# Side-chain preferences of a minibinder against ribonuclease VapC

The target was ribonuclease VapC from Actinomycetota, possibly a single domain of the protein. Its binding site was a mostly helical surface on which arginines lay among small and hydrophobic residues.

Target sequence: MIVVDASAIANMLVYADGRGRKARAIMGRDTEWAAPEHWKAEVFSVLRGLVLGGKLTHDHGAGALSRIPRLGVDHVSLDPLLPRMWQLRSAVSGYHAAYVALAEARDLTLVTADARLARAAARYCRIELAS

Starting minibinder, 78 residues: GPDYQNLTFEELEKLIIERAGIQAVLYEMLTPEEKEEVLKRASKRLKERGVETEEEFKEVIKEVIKEVYSEIYKEENQ

Here is the predicted structure of the unmutated complex.
Amino acid sequence: MIVVDASAIANMLVYADGRGRKARAIMGRDTEWAAPEHWKAEVFSVLRGLVLGGKLTHDHGAGALSRIPRLGVDHVSLDPLLPRMWQLRSAVSGYHAAYVALAEARDLTLVTADARLARAAARYCRIELAS
Amino acid sequence: GPDYQNLTFEELEKLIIERAGIQAVLYEMLTPEEKEEVLKRASKRLKERGVETEEEFKEVIKEVIKEVYSEIYKEENQ
Repeated sequence: MIVVDASAIANMLVYADGRGRKARAIMGRDTEWAAPEHWKAEVFSVLRGLVLGGKLTHDHGAGALSRIPRLGVDHVSLDPLLPRMWQLRSAVSGYHAAYVALAEARDLTLVTADARLARAAARYCRIELAS
Repeated sequence: GPDYQNLTFEELEKLIIERAGIQAVLYEMLTPEEKEEVLKRASKRLKERGVETEEEFKEVIKEVIKEVYSEIYKEENQ
């Protein structure tokens, strides 16, 4: 089981090039995926940003979005994570702290395509960079 | 139900896409050559194990897709 963040999921769904291939290769070798309960909203936000920023067409964004319900990610309540997220508040940004806290709590590798998160989180949990 | 041990590659691919959930998404995103490798391994393994149930089918597909992606990972990280 691995914890997967919104950047890794978005790269897996969206890119045909090396960014997508790397994300799929990392995530595809362990398909038991976990994420905090708000992960779908974060993936949506990433896809929206790419479409409005001209990096994806509207149709490609909609296609990627339509795959989210099929992914079967084990979503985890924030409630038990909040105390640890608060402790991490100076080292890791708000939404990212939930992924780090989850990975820590379950002793799981965190998969991310965000190099800043990977550097910030490396002292708290195992990291695999999908970019 | 399907005769899992005697599927053509077209029939096997259709079942993967329709029934394998997350594995279907990962399969759809492989190159044509990587898809063919999945179909070759899965076809052989379904027959060798005498697969008769959808649960057994899904387990074989999960194993084969994991193998192919593990090999891609190894190549991408050398």

The binder met this site mainly through two helices. Helix 2 lay against target M12, L13, W33 and L71 and reached R67 and R70, while helix 4 followed the target helix from R21 to R29. All structures and effects on binding described here were computed predictions, and none was measured. Each candidate was made from, and compared with, the best design up to that point, called the reference.

## 1. E76→D

Binder E76, on helix 4, formed a salt bridge with target R21. Per the model, shortening it to aspartate probably left recognition of the target intact. D76 kept the bridge, suggesting that the flexible arginine could reach either acid. The starting design remained the reference.

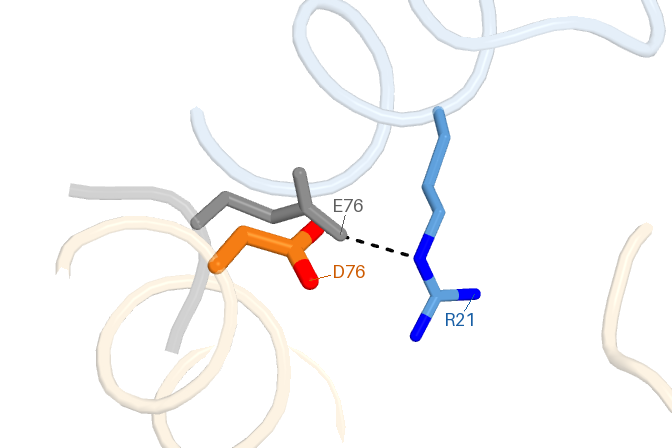
E76→D beside target R21, with the old side chain in gray, the new one in orange and the target in blue. In every panel, a dashed line is a polar contact in that particular model; the description keeps to bonds found in a majority of the models.

## 2. L26→N

Binder L26, on helix 2, rested against target G28. The predicted outcome of the swap to asparagine was a large loss of binding, and it was set aside. The binder could not be placed reliably on the target, so no new contacts could be read. A polar amide was probably a poor substitute for leucine on a patch that offered mainly nonpolar packing.

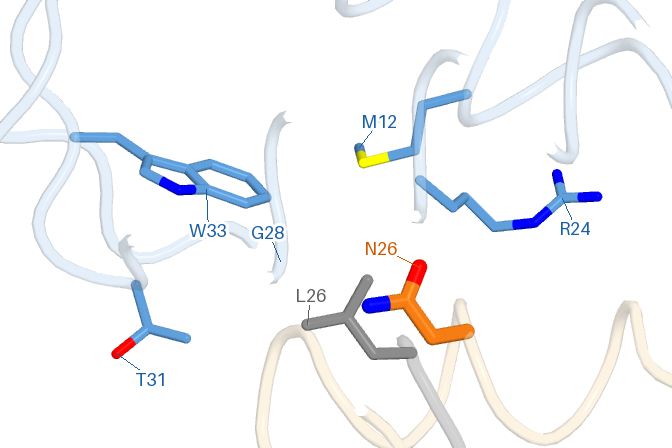
L26→N with target M12, R24, G28, T31 and W33.

## 3. N77→F

Binder N77, near the end of helix 4, only grazed target K22. The computed effect of phenylalanine on binding was strongly favorable, and this candidate became the reference.

F77 lay against target R21, K22 and A25. Arginine and lysine have long hydrocarbon stems, which together with the alanine methyl probably made a good seat for a ring. Elsewhere, binder I72 gained contact with target R21, binder L26 shifted from target G28 to R24, and binder M29 lost contact with target R67.

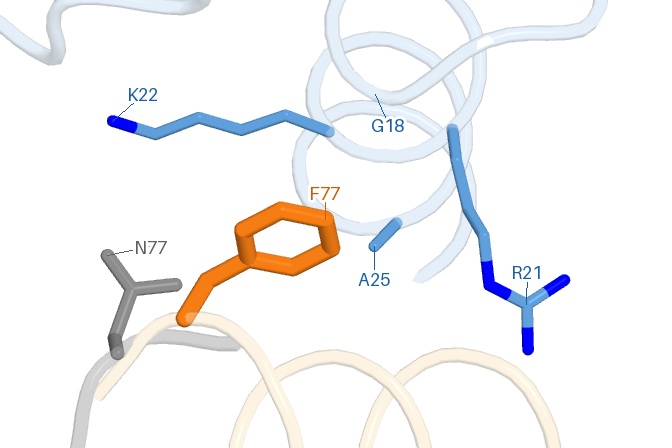
N77→F with target G18, R21, K22 and A25.

## 4. K62→Y + F77→Y

On helix 4, binder K62 formed a salt bridge with target E32, and binder F77 covered target R21, K22 and A25. The variant with tyrosine at both positions was predicted to perform on par with the reference, which was retained.

Y62 only brushed target T31 and E32, while Y77 preserved the ring's packing and added a hydrogen bond to the backbone of target K22. Either both swaps mattered little or their effects offset each other.

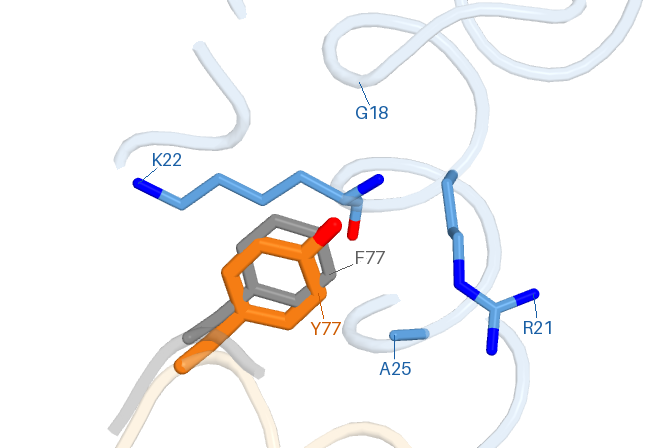
F77→Y with target G18, R21, K22 and A25.

## 5. M29→D + E76→W

Binder M29, on helix 2, leaned on target R24, and binder E76 both lay against target R21 and paired with its charge. Modelled binding by the double variant trailed that of the reference, so neither swap was kept.

D29 still touched target R24 and formed salt bridges with it and R67. W76 found no lasting partner, and binder I72 also lost target R21. The new bridges apparently did not repay the cost of removing water from an acid, the lost contacts with R21, or both.

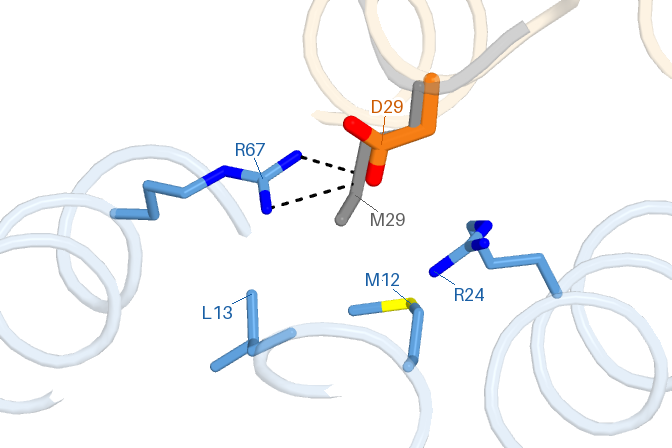
M29→D with target M12, L13, R24 and R67.

## 6. M29→Y

Binder M29, in contact with target R24, was next changed alone. According to the model, tyrosine probably enhanced recognition of the target, and the swap was carried forward.

Y29 lay against target A16 and R24 and hydrogen-bonded to the backbone of target L13. Binder L26 regained target G28, and binder E28 gained a salt bridge with target R67. Tyrosine plausibly suited the position by pairing a broad packing surface with a hydroxyl able to reach the main chain.

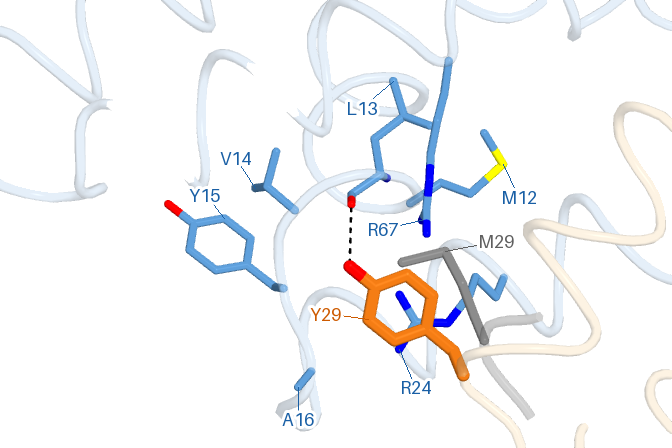
M29→Y with target M12 through A16, R24 and R67.

## 7. I17→Y + K62→M

Binder I17, on helix 1, had no persistent contact with the target, whereas binder K62 paired with target E32. The two swaps produced no real change in predicted binding, and the reference stood.

Y17 likewise found no partner, and M62 merely skimmed target T31. As in candidate 4, the bridge to E32 disappeared without evident cost, suggesting that it contributed little.

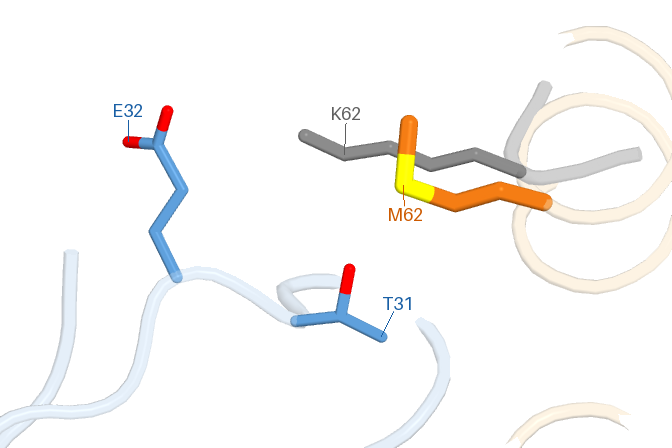
K62→M with target T31 and E32.

## 8. Y69→W

Binder Y69, on helix 4, lay across target R24, A25 and G28. The computed effect of tryptophan on binding was strongly unfavorable, and the swap was dropped.

W69 still touched target R24 and G28 and hydrogen-bonded to the R24 backbone, but it left A25. Contacts along helix 2 also shifted: binder I22 traded target M12 for T31 and a backbone hydrogen bond with R70, and binder L26 and Y29 lost target R24 and A16, respectively. The larger ring may have fitted this shallow surface poorly and unsettled the neighbouring helix.

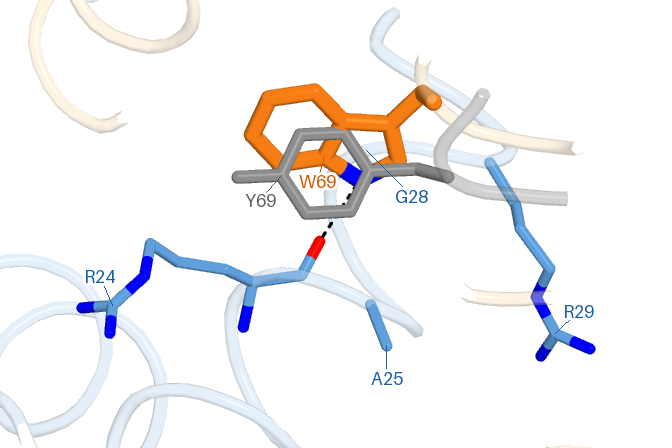
Y69→W with target R24, A25, G28 and R29.

## 9. Y29→E + I72→D

Binder Y29 engaged target L13, A16 and R24, and binder I72, on helix 4, rested on target R21. With acids at both positions, the variant was predicted to perform far worse than the reference and was not retained.

E29 stayed against target R24 and formed a salt bridge with R67, but gave up L13 and A16. D72 made no stable contact, and binder E34, on helix 3, lost its bridge to target R21. Complementary charge seemed a poor replacement for packing, although the loss could not be divided between the swaps.

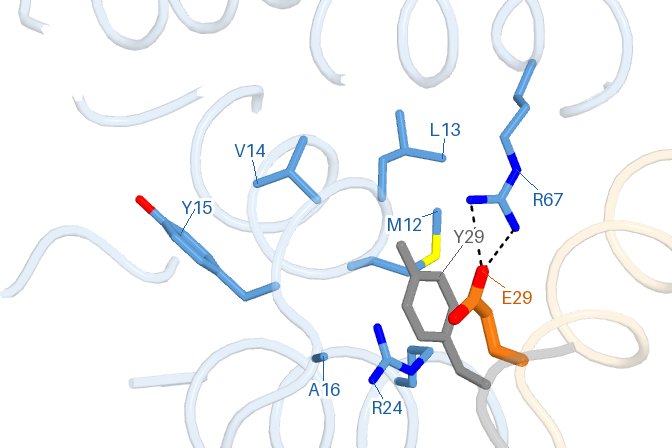
Y29→E with target M12 through A16, R24 and R67.

## 10. F77→Q

Binder F77 sat on target R21, K22 and A25. Predicted binding by the glutamine variant fell short of that of the reference, so phenylalanine stayed.

Q77 held none of these contacts, and helix 2 gained some interactions while losing others. Both amides tried here had engaged the patch poorly and both rings had covered it, which pointed to a preference for a flat, largely nonpolar side chain.

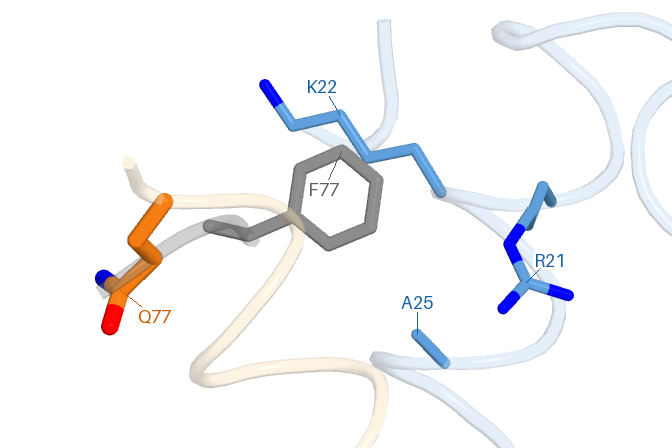
F77→Q with target R21, K22 and A25.

## 11. Y69→K

Binder Y69, spanning target R24, A25 and G28, was replaced with lysine. Per the model, this probably impaired recognition of the target severely, and tyrosine was kept.

K69 touched the same residues but brought a positive charge close to target R24. Repulsion and the loss of the ring's flat face were both likely costs. Taken with candidate 8, this suggested a position sensitive to shape as well as charge.

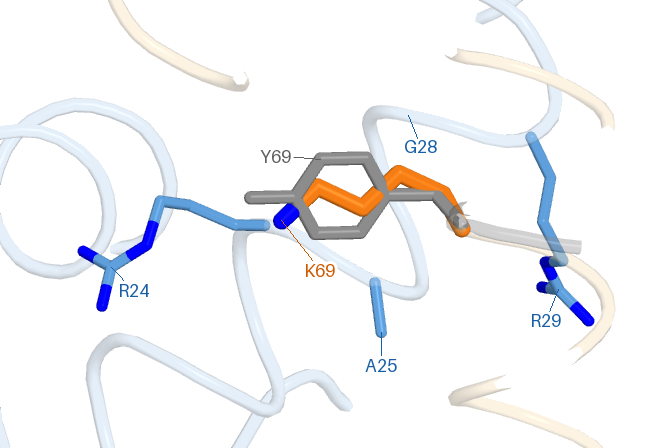
Y69→K with target R24, A25, G28 and R29.

## 12. Y29→E + Y73→D

Binder Y29 contacted target L13, A16 and R24. Binder Y73, on helix 4, lay against target A25, I26 and R29 and hydrogen-bonded to E128. The modelled outcome of replacing both with acids was a loss of binding, leaving the reference unchanged.

E29 again kept target R24 and paired with R67. D73 kept target A25 and formed a salt bridge with R29, but no longer reached I26 or E128. The short acids probably could not replace the tyrosines' packing and hydrogen bonds, though neither swap was tested alone.

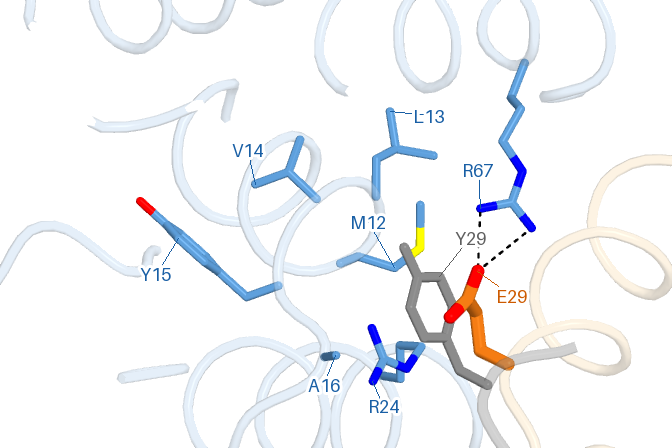
Y29→E beside target M12 through A16, R24 and R67.

## 13. L26→M + E76→K

Binder L26 now touched target M12, R24 and G28, and binder E76 paired with target R21. The computed effect of the two swaps on binding was essentially null, and they were not adopted.

M26 settled against target R24 and W33, probably preserving a hydrophobic role that asparagine could not fill. K76 put a positive charge beside target R21 with no net penalty, so the original bridge was either minor or compensated for by the other swap.

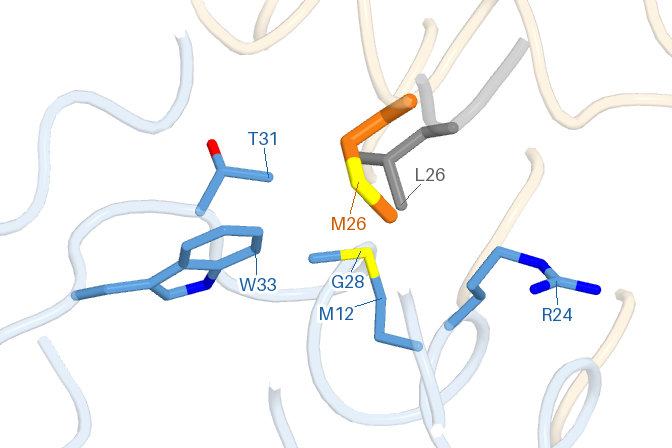
L26→M with target M12, R24, G28, T31 and W33.

## 14. A24→G + E75→R

Neither binder A24, on helix 2, nor binder E75, on helix 4, made sustained contact with the target. Predicted binding by this variant surpassed that of the reference, and both swaps were carried forward.

G24 only grazed target R70, and R75 still had no steady partner. Nearby, binder I17 and I22 gained backbone hydrogen bonds with target R70, while helix 2 lost some packing. Glycine may have allowed a closer approach, but the I22 bond had also appeared in candidates 8 and 9. The contacts did not clearly explain the gain, and neither swap could be credited alone.

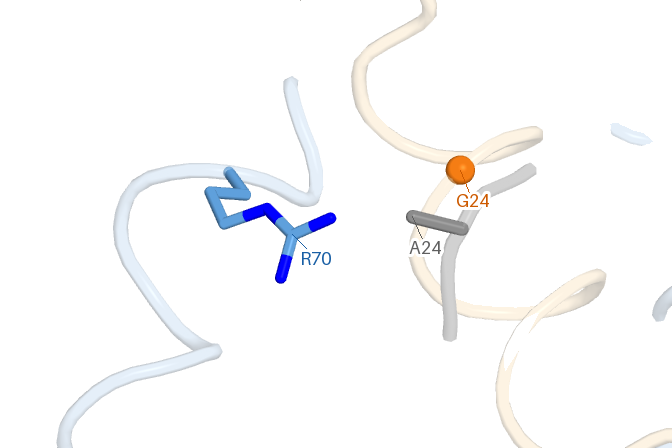
A24→G with target R70.

## 15. K66→R + Y73→R

Binder K66, on helix 4, leaned on target R29, and binder Y73 engaged target A25, I26, R29 and E128. The double-arginine variant was predicted to perform worse than the reference and was set aside.

R66 made the same contact as the lysine. R73 retained the tyrosine's packing partners and formed a salt bridge with target E128, but its charge lay close to target R29. That repulsion, or the missing ring, may have outweighed the bridge, although a cost from R66 could not be excluded.

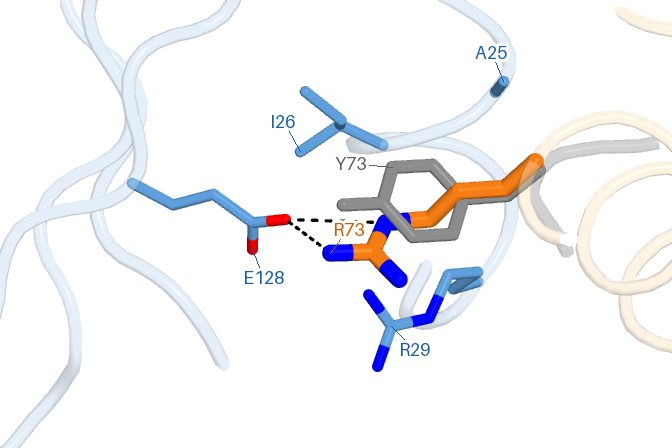
Y73→R with target A25, I26, R29 and E128.

## 16. Y73→Q + F77→Y

Binder Y73 reached target A25, I26, R29 and E128, while binder F77 covered target R21, K22 and A25. In the model, the paired swaps probably impaired recognition of the target, and the reference was kept.

Q73 stayed on target A25 and R29, hydrogen-bonding to the latter, but lost I26 and E128. Y77 packed as phenylalanine had. Since F77→Y had been tolerated in candidate 4, the glutamine was the likelier cause.

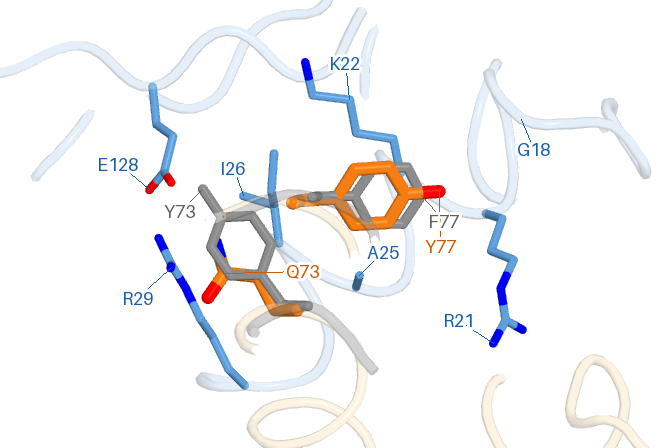
Y73→Q + F77→Y with target G18, R21, K22, A25, I26, R29 and E128.

## The resulting design and the preferences of the site

The best design overall was candidate 14, which carried A24→G + M29→Y + E75→R + N77→F relative to the start. It ranked far above the starting design in predicted binding, and its interface was modelled with confidence.

Final sequence: GPDYQNLTFEELEKLIIERAGIQGVLYEYLTPEEKEEVLKRASKRLKERGVETEEEFKEVIKEVIKEVYSEIYKREFQ

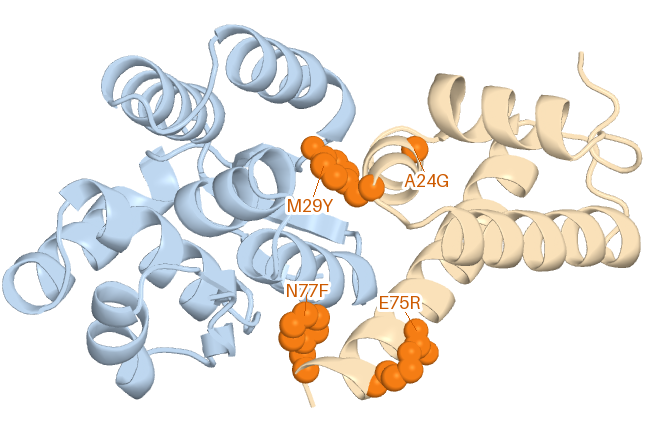
The whole final complex, with the target in pale blue, the binder in pale orange and the side chains that differ from the start as orange spheres.

The predictions favored a row of aromatic residues on binder helix 4, laid along the target helix from R21 to R29. Position 69 preferred tyrosine over both tryptophan and lysine. Position 73 did best with a tyrosine reaching target I26 and E128, although its alternatives were tested only alongside other swaps. Position 77 called for a ring, with phenylalanine favored and tyrosine apparently acceptable.

On binder helix 2, the predictions favored a hydrophobic residue such as leucine or methionine at position 26, and a tyrosine at position 29 that could rest on target R24 and hydrogen-bond to the L13 backbone. Binder G24 and R75 were favored as a pair, for uncertain reasons, while the salt bridges from binder positions 62 and 76 appeared dispensable.

The swaps to avoid, by these predictions, were polar amides at binder positions 26 and 77, extra bulk at 69, positive charge at 69 and probably 73, and acids in place of packing residues. Despite its many arginines, this site favored side chains that lay against their hydrocarbon stems over those that simply matched their charge.